# A minibinder for a microcin J25-processing domain

A tyrosine stood out at this site, its aromatic ring offering a broad surface on a strand near several leucines. It belonged to the target, an Actinomycetes protein containing a microcin J25-processing protein McjB C-terminal domain.

Target sequence: MTVPAEVPVRGRELPRAVADYLRIGRAFRAGGLAAALPLLPPVDPRRPRRALRDEATAFCARAAAWQIQGLARTVAGAHLCLHESLGVCAALRGLGFDAEVVIGYPVIEHSDGSEELHAWPALGDLPLVGRGGERPLGYVELLRYPQEG

Starting minibinder: MKKEISEFERLYYKKRALKAEKKLKKFLEEVLNKDLTEEEIQEEAKDYKEFFEDLREYGKVLRKNQ

Predicted starting complex, target first:
């Protein structure tokens, strides 16, 4: 698979991406989703090829999402799925990806009693990380952010 | 070679899942507009466990038809 050179995320872009993650995470803890959603940044227009919703772009977004989530967990600890999905989504949008937060439920079992809601960042219909990305057979989508408006 | 479920069974679980989906969307819209931590949101979601289970049961039906 060949992707344009501007689509993969470079290591030098990760500190800002992690900062975007942390900023929306603090807003979420302080004021809930109502405080966090206005802080989702607009998709950064400087890398227009990153705004595509195709499989090649999703591959690069997934790689970046894994790196951002790992770094954020190292710096600030692990959080529940909605918190982390907001953070990854904010970071990816600041990098130019047209990412959204999906709230839903995977069609395969579980619930360990700590997370009844399931959330994951997605590029259109392509889940990036979390339960949506681990379940290629599908999920039930309940809500998506940002909402059209 | 009884690998297929009845059409009645599939429709039954589908109808339950659709009702659960509507109930959960209303719950999410109400709770996610509150000033709650994710931990508090997840605690309130426990009262809706049966609706999440209805979604999972339909997922099992879909896998049987795969």
């Amino acid at each position: 698979m060949t992707v344009p050179a501007e689509v993969p995320v470079r290591g030098r872009e990760l500190p800002r991406a992690v900062a975007d993650y942390l900023r929306i995470g603090r807003a979420f803890r302080a004021g809930g989703l109502a405080a966090a959603l206005p802080l989702l940044p607009p998709v950064d227009p400087r890398r227009p090829r990153r705004a595509l919703r195709d499989e090649a772009t999703a591959f690069c977004a997934r790689a970046a999402a894994w790196q951002i989530q790992g770094l954020a967990r190292t710096v600030a600890g692990a959080h529940l799925c909605l918190h982390e999905s907001l953070g990854v989504c904010a970071a990816l949008r600041g990098l130019g990806f047209d990412a959204e937060v999906v709230i839903g439920y995977p069609v395969i079992e579980h619930s360990d009693g700590s997370e009844e809601l399931h959330a994951w960042p997605a590029l259109g219909d392509l889940p990036l990380v979390g339960r949506g990305g681990e379940r290629p057979l599908g999920y039930v989508e309940l809500l998506r952010y940002p909402q059209e408006g | 070679m009884k690998k297929e479920i009845s059409e009645f069974e599939r429709l039954y679980y589908k109808k339950r899942a659709l009702k659960a989906e509507k109930k959960l969307k209303k719950f999410l819209e109400e709770v996610l507009n509150k000033d709650l931590t994710e931990e508090e949101i997840q605690e309130e979601a426990k009262d809706y466990k049966e609706f999440f289970e209805d979604l999972r049961e339909y997922g099992k039906v879909l896998r049987k038809n795969q």

The 66-residue binder met the target with two helices and their connecting loop. Every structure and outcome here was computed, and none was measured. Each trial was compared with the parent sequence, meaning the best design up to that point.

## Trial 1: Leu32 to Gln, Glu38 to Met, Lys46 to Ala, Lys49 to Leu

Engineered into the parent sequence, these substitutions were predicted to loosen binding. The variant had no reliable placement on the target. In the parent, binder Glu38 had hydrogen-bonded to the backbone of target Cys81, Leu82 and His83. Methionine could hardly replace those bonds, although any of the four changes might have contributed.

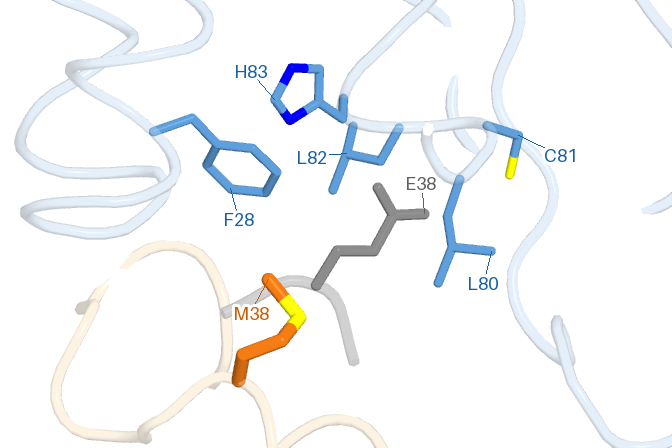
Glu38 to Met, overlaid on the parent's pose near target Phe28 and Leu80 to His83, with the old side chain gray, the new one orange and target residues blue. Here and below, any dashes link polar atoms that lie close in one sampled model; a bond that most other predictions lack is treated as absent in the text.

## Trial 2: Glu21 to Asp, Lys25 to Thr, Thr37 to Asn, Glu39 to Lys

Swapped into the parent sequence, this set impaired predicted binding. Binder Glu21 and Lys25 had rested against target Leu142, and Glu39 against target Leu80. Shorter side chains at 21 and 25 might have fallen out of reach, but no dependable pose emerged to test that idea.

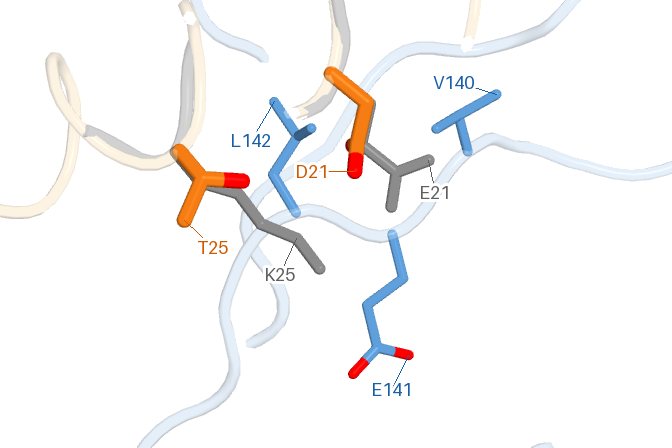
Glu21 to Asp and Lys25 to Thr, overlaid on the parent's pose near target Val140, Glu141 and Leu142.

## Trial 3: Lys34 to Asn, Leu55 to Met

With Lys34 to Asn and Leu55 to Met, the binder was expected to bind less avidly. Its Leu55 had leaned on target Tyr105, while its Lys34 had only grazed the target. The variant's position was uncertain, leaving the loss unexplained.

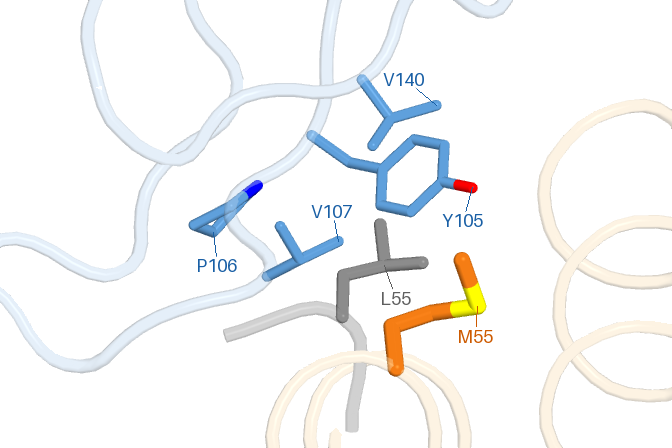
Leu55 to Met, with target Tyr105, Pro106, Val107 and Val140.

## Trial 4: Lys25 to Arg, Leu32 to Ser

For Lys25 to Arg and Leu32 to Ser, the predicted verdict was a large gain. Binder position 25 exchanged packing against target Leu142 for a hydrogen bond to its backbone. Ser32 gave up leucine's contact with target Leu33, met target Tyr145 and formed a backbone hydrogen bond with target Ala34.

Binder Lys34 also paired its backbone with target Leu33 and Ala34, and binder Lys49 gained a salt bridge to target Glu109. The small serine may have let the main chains approach, although neither substitution was tested alone. Both were carried forward.

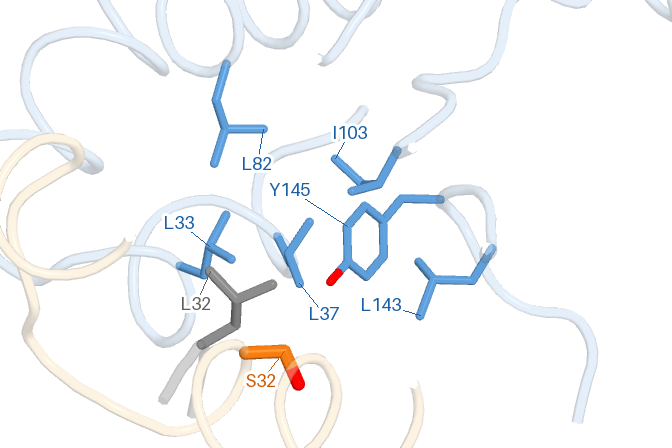
Leu32 to Ser, with target residues including Leu33, Leu143 and Tyr145.

## Trial 5: Glu38 to Ser, Glu39 to Met, Lys49 to Tyr, Phe52 to Tyr

Built into the new parent sequence, these substitutions loosened predicted binding greatly, and no credible pose remained. Serine was probably too short to reproduce binder Glu38's backbone bonds, and tyrosine lacked the charge for Lys49's salt bridge to target Glu109.

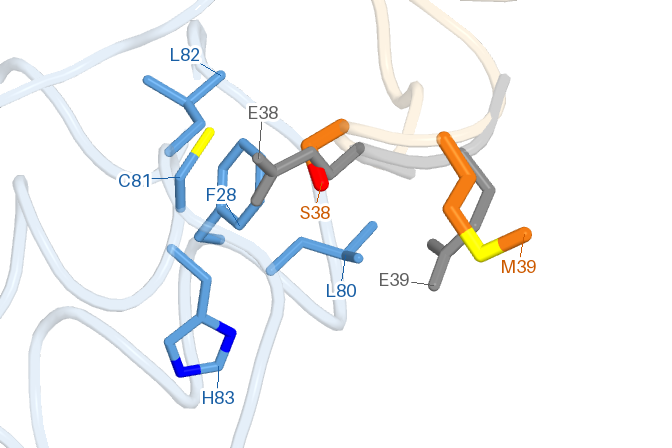
Glu38 to Ser and Glu39 to Met, with target Phe28 and Leu80 to His83.

## Trial 6: Leu55 to Val, Arg56 to Lys

Swapped in together, Leu55 to Val and Arg56 to Lys severely impaired modelled binding. Binder position 55 left target Tyr105 for Val140. Lys56 still touched target Val107 but lost arginine's hydrogen bond to the Pro106 backbone, its contact with Glu109 and its salt bridge to Glu116. Binder Lys49's salt bridge also disappeared, suggesting a broadly weakened grip by the second helix.

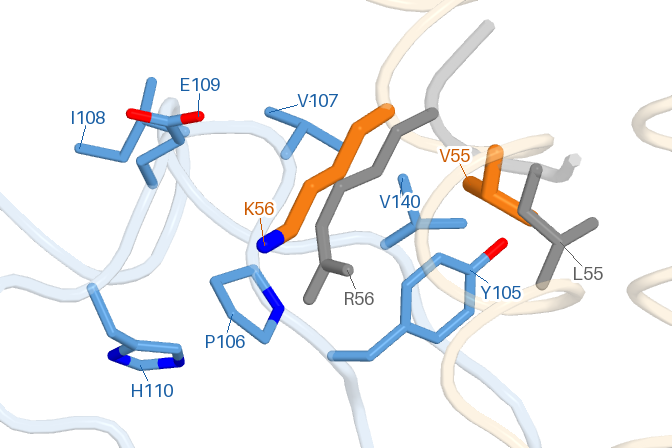
Leu55 to Val and Arg56 to Lys, with target Tyr105 to His110 and Val140.

## Trial 7: Ser32 to Tyr, Lys34 to Asn, Glu38 to Tyr, Lys49 to Asn

With these substitutions, the binder was predicted to bind far less avidly. All four replaced residues had made hydrogen bonds or a salt bridge with the target. Rings at binder positions 32 and 38 might have crowded the close backbone contacts, but the variant could not be placed reliably.

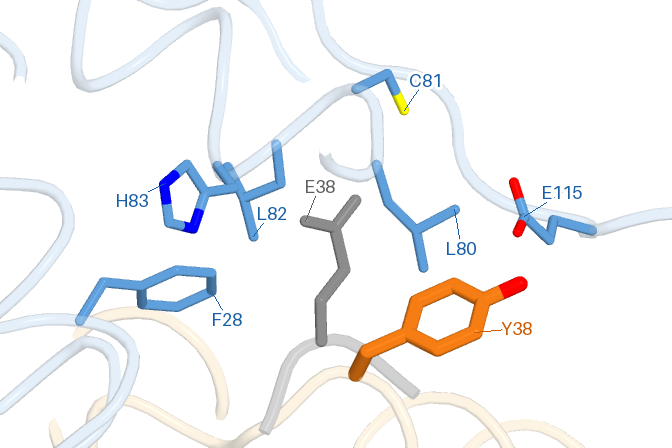
Glu38 to Tyr, overlaid on the parent's pose near target Phe28, Leu80 to His83 and Glu115.

## Trial 8: Phe27 to Tyr, Gln42 to Arg

For Phe27 to Tyr and Gln42 to Arg, the computed verdict was a large loss, with no trustworthy pose. Binder Phe27 had only brushed target Leu117, whereas Gln42 had lain against it and hydrogen-bonded to its backbone. A longer, charged arginine might not have fitted where that neutral amide did.

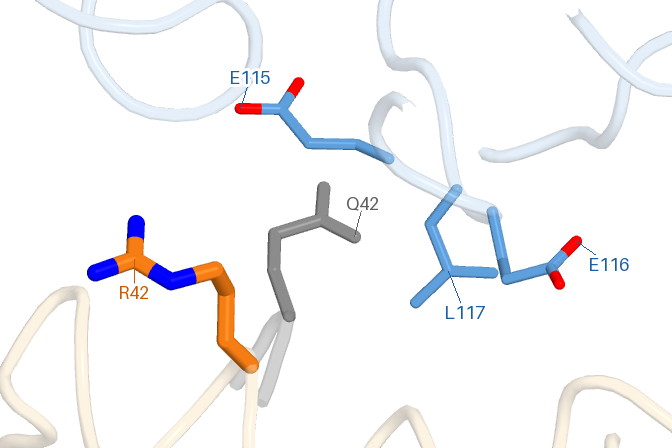
Gln42 to Arg, overlaid on the parent's pose near target Glu115, Glu116 and Leu117.

## Trial 9: Glu21 to Ile, Leu55 to Phe

Engineered into the parent sequence, Glu21 to Ile and Leu55 to Phe sharply loosened predicted binding. Binder position 21 remained marginal, while Phe55 left target Tyr105 for Val107 and Val140. Binder Lys49 lost its salt bridge, and Phe52 its contact with target Glu116. As with valine, moving off the tyrosine may have unsettled the helix.

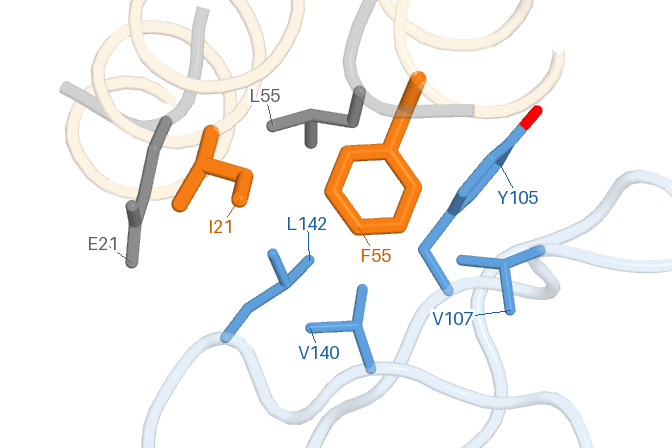
Leu55 to Phe and Glu21 to Ile, with target Tyr105, Val107, Val140 and Leu142.

## Trial 10: Arg25 to Lys, Glu29 to Gln, Val31 to Ala, Ser32 to Leu

Swapped into the parent sequence, this set badly impaired predicted binding and left the pose unresolved. It reversed both trial 4 substitutions, at binder positions that had bonded to target Leu142 and Ala34. That reversal was the likelier cause, since binder Glu29 and Val31 had scarcely met the target.

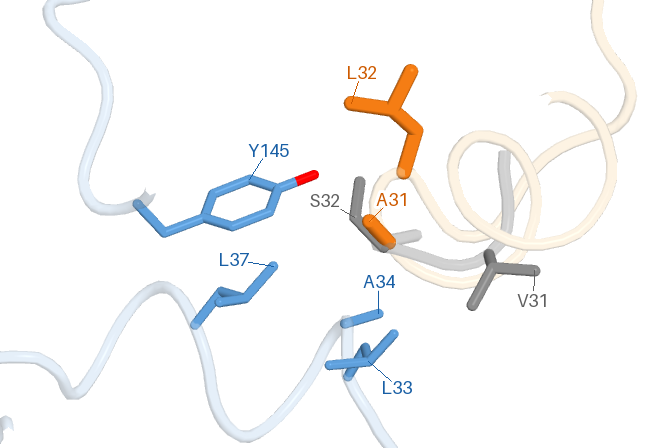
Ser32 to Leu and Val31 to Ala, with target Leu33, Ala34, Leu37 and Tyr145.

## Trial 11: Lys34 to Arg, Leu55 to Phe

With Lys34 to Arg and Leu55 to Phe, the binder was expected to bind much less avidly, and its placement was doubtful. Binder Lys34 had bonded through its backbone, which arginine could in principle also do. Suspicion therefore fell on Phe55, shared with trial 9, though neither trial isolated it.

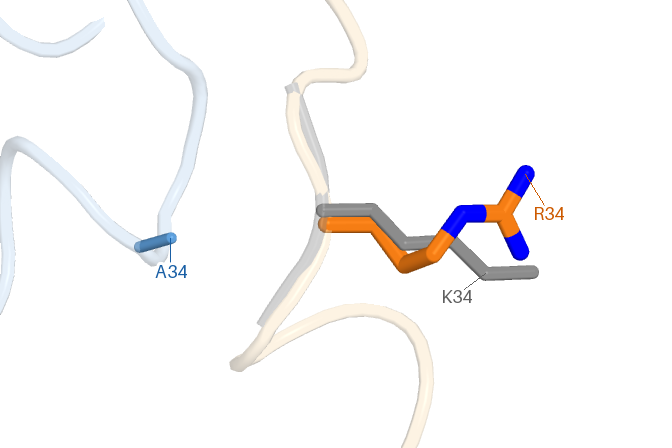
Lys34 to Arg, with target Ala34.

## Trial 12: Val31 to Ile, Ser32 to Tyr, Lys34 to Phe, Lys49 to Leu

For these substitutions, the predicted verdict was a large loss. No convincing complex was found. Aromatic rings at binder positions 32 and 34 may have disturbed the backbone pairing with target Leu33 and Ala34, and leucine could not supply Lys49's salt bridge.

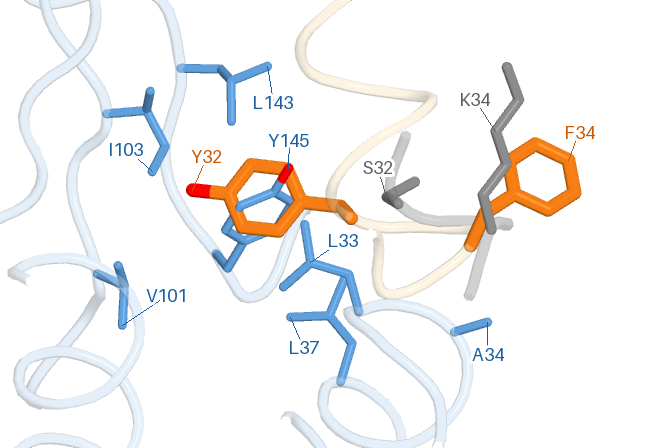
Ser32 to Tyr and Lys34 to Phe, overlaid on the parent's pose near target Leu33, Ala34 and Tyr145.

## Trial 13: Glu21 to Lys, Glu29 to Leu

Built into the parent sequence, Glu21 to Lys and Glu29 to Leu tightened predicted binding. Both glutamates had been at the fringe of the interface. Binder Lys21 now hydrogen-bonded to the backbone of target Glu141, while Leu29 settled against target Leu143 and Gln147. Lysine plausibly suited the backbone carbonyl, and leucine its nonpolar neighbor. Binder Lys49's salt bridge vanished, so it was evidently dispensable. Both substitutions were kept.

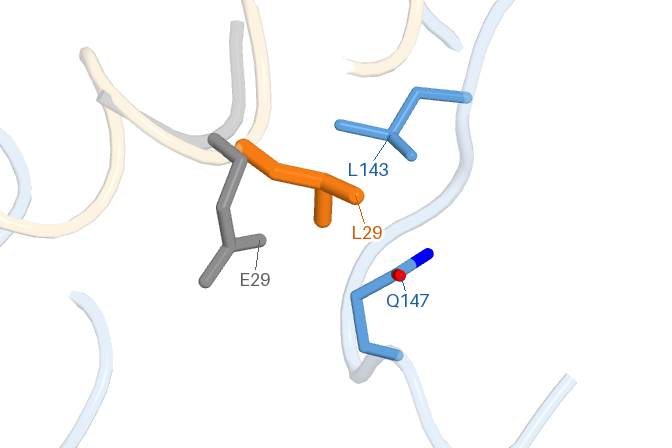
Glu29 to Leu, with target Leu143 and Gln147.

## Trial 14: Leu18 to Glu, Phe52 to Leu, Arg56 to Lys, Gly59 to Ala

Swapped into the updated parent sequence, this set boosted modelled binding. Binder Leu52 kept phenylalanine's contact with target Tyr105 but released Leu117. Lys56 traded arginine's bond to the target Pro106 backbone for packing on Tyr105 and Val107 and a salt bridge to Glu115. Ala59 reached target Val107, which glycine had not, while position 18 still made no lasting contact. The backbone of binder Leu28 also gained a hydrogen bond to target Tyr145.

Lys56 had accompanied a predicted loss in trial 6, so its value probably depended on its neighbors, perhaps including the retained Leu55. All four substitutions were carried forward.

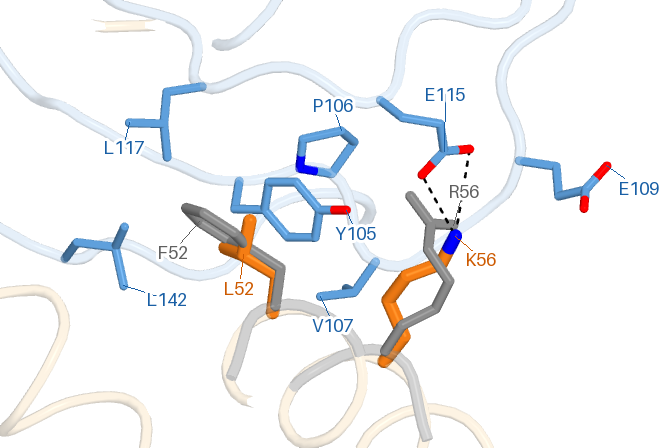
Arg56 to Lys and Phe52 to Leu, with target residues including Tyr105, Val107, Glu115 and Leu117.

## Trial 15: Arg25 to Gln, Glu39 to His

With Arg25 to Gln and Glu39 to His, the binder was expected to bind about as before. Binder Gln25 kept the hydrogen bond to the target Leu142 backbone but lost the packing, and His39 still touched target Leu80. Binder Ser32 exchanged a hydrogen bond to target Tyr145 for contact with Leu33. Neither substituted position seemed to need its charge, and the parent sequence was retained.

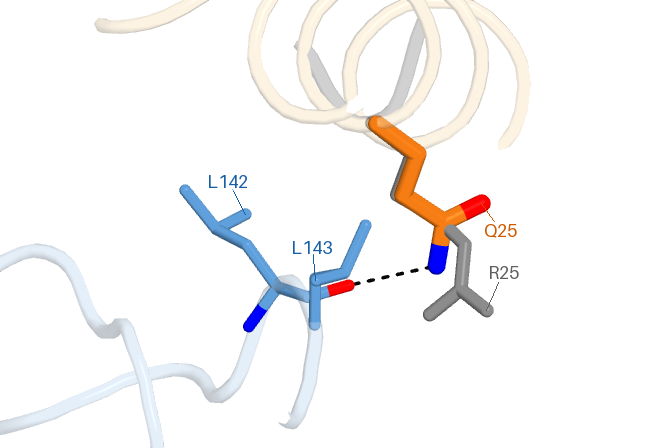
Arg25 to Gln, with target Leu142 and Leu143.

## Trial 16: Val31 to Gln, Gln42 to Lys

For Val31 to Gln and Gln42 to Lys, the computed verdict was a large loss, and the binder's position became uncertain. Its Val31 had only skimmed target Leu33, whereas Gln42 had bonded to the target Leu117 backbone. As in trial 8, a basic side chain seemed a poor replacement for the amide.

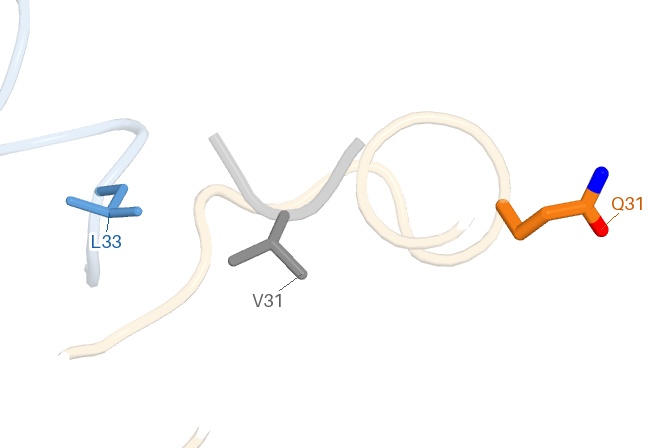
Val31 to Gln, overlaid on the parent's pose near target Leu33.

## Trial 17: Leu28 to Ile, Leu52 to Ile

Engineered into the parent sequence, Leu28 to Ile and Leu52 to Ile loosened predicted binding. Binder Ile28 kept target Ile103, Leu142 and Leu143 and added Leu117, but lost its backbone hydrogen bond to Tyr145. Binder Ile52 stayed on target Tyr105, which Lys56 left and Leu24 reached. Isoleucine branches closer to the backbone than leucine, which may have shifted the helices.

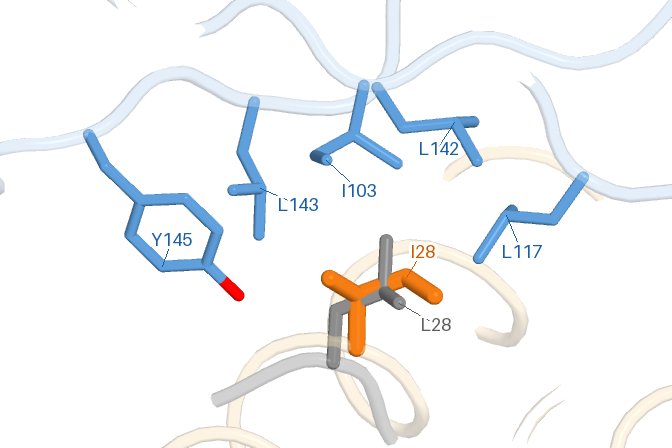
Leu28 to Ile, with target Ile103, Leu117, Leu142, Leu143 and Tyr145.

## Trial 18: Asp35 to Leu, Ala45 to Met, Leu52 to Lys, Leu55 to Val

Swapped into the parent sequence, this set greatly impaired predicted binding, leaving no dependable pose. Leucine could not offer binder Asp35's side-chain hydrogen bond to the target Gly32 backbone, and methionine might have crowded target Leu117. Two binder leucines lying on target Tyr105 were also replaced, so several causes were plausible.

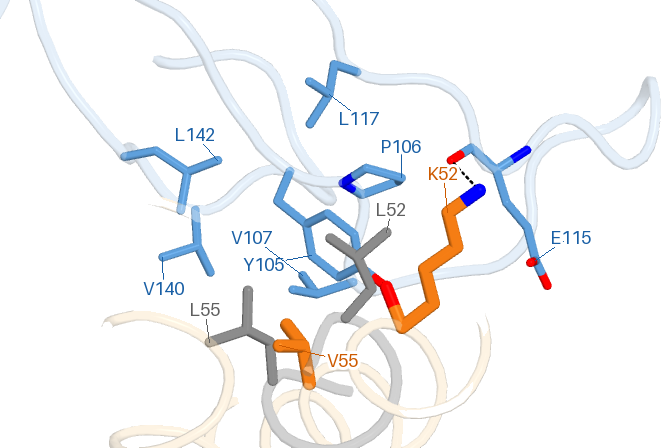
Leu55 to Val and Leu52 to Lys, with target residues including Tyr105, Val107, Leu117 and Val140.

## What the predictions favored

The best design came from trial 14 and carried the substitutions of trials 4, 13 and 14. It was predicted to bind far better than the starting design, with a confidently modelled interface.

Final sequence: MKKEISEFERLYYKKRAEKAKKKLRKFLLEVSNKDLTEEEIQEEAKDYKEFLEDLKEYAKVLRKNQ

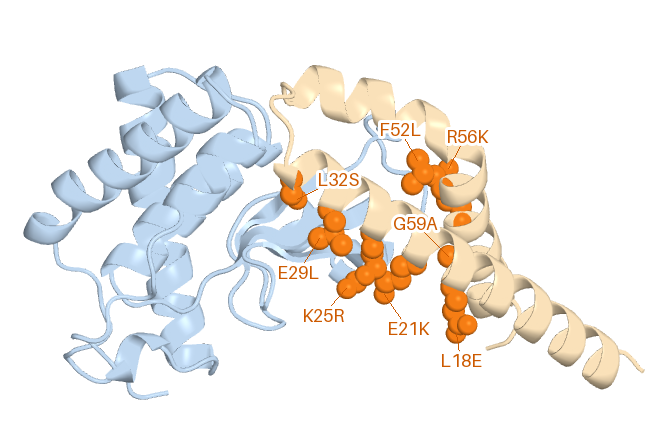
The final complex, with the target pale blue, the binder pale orange and side chains that differ from the start as orange spheres.

Because substitutions always came in groups, each preference remained an inference. The predictions favored polar partners for the target's exposed backbone: binder Glu38 at Cys81 to His83, Gln42 at Leu117, Asp35 at Gly32, Lys21 at Glu141, and arginine or glutamine at position 25 facing Leu142. A small serine at binder position 32 accompanied backbone pairing with target Leu33 and Ala34.

They also favored moderately sized aliphatic side chains on nonpolar surfaces. Binder Leu28 and Leu29 covered the patch around target Leu143, Leu52 and Leu55 lay on Tyr105, and Ala59 met Val107, with Lys56 adding a salt bridge to Glu115.

The changes to avoid, on these predictions, were bulk at binder position 32, a basic residue at 42, isoleucine at 28 and 52 together, and replacement of Lys34, Glu38 or Leu55.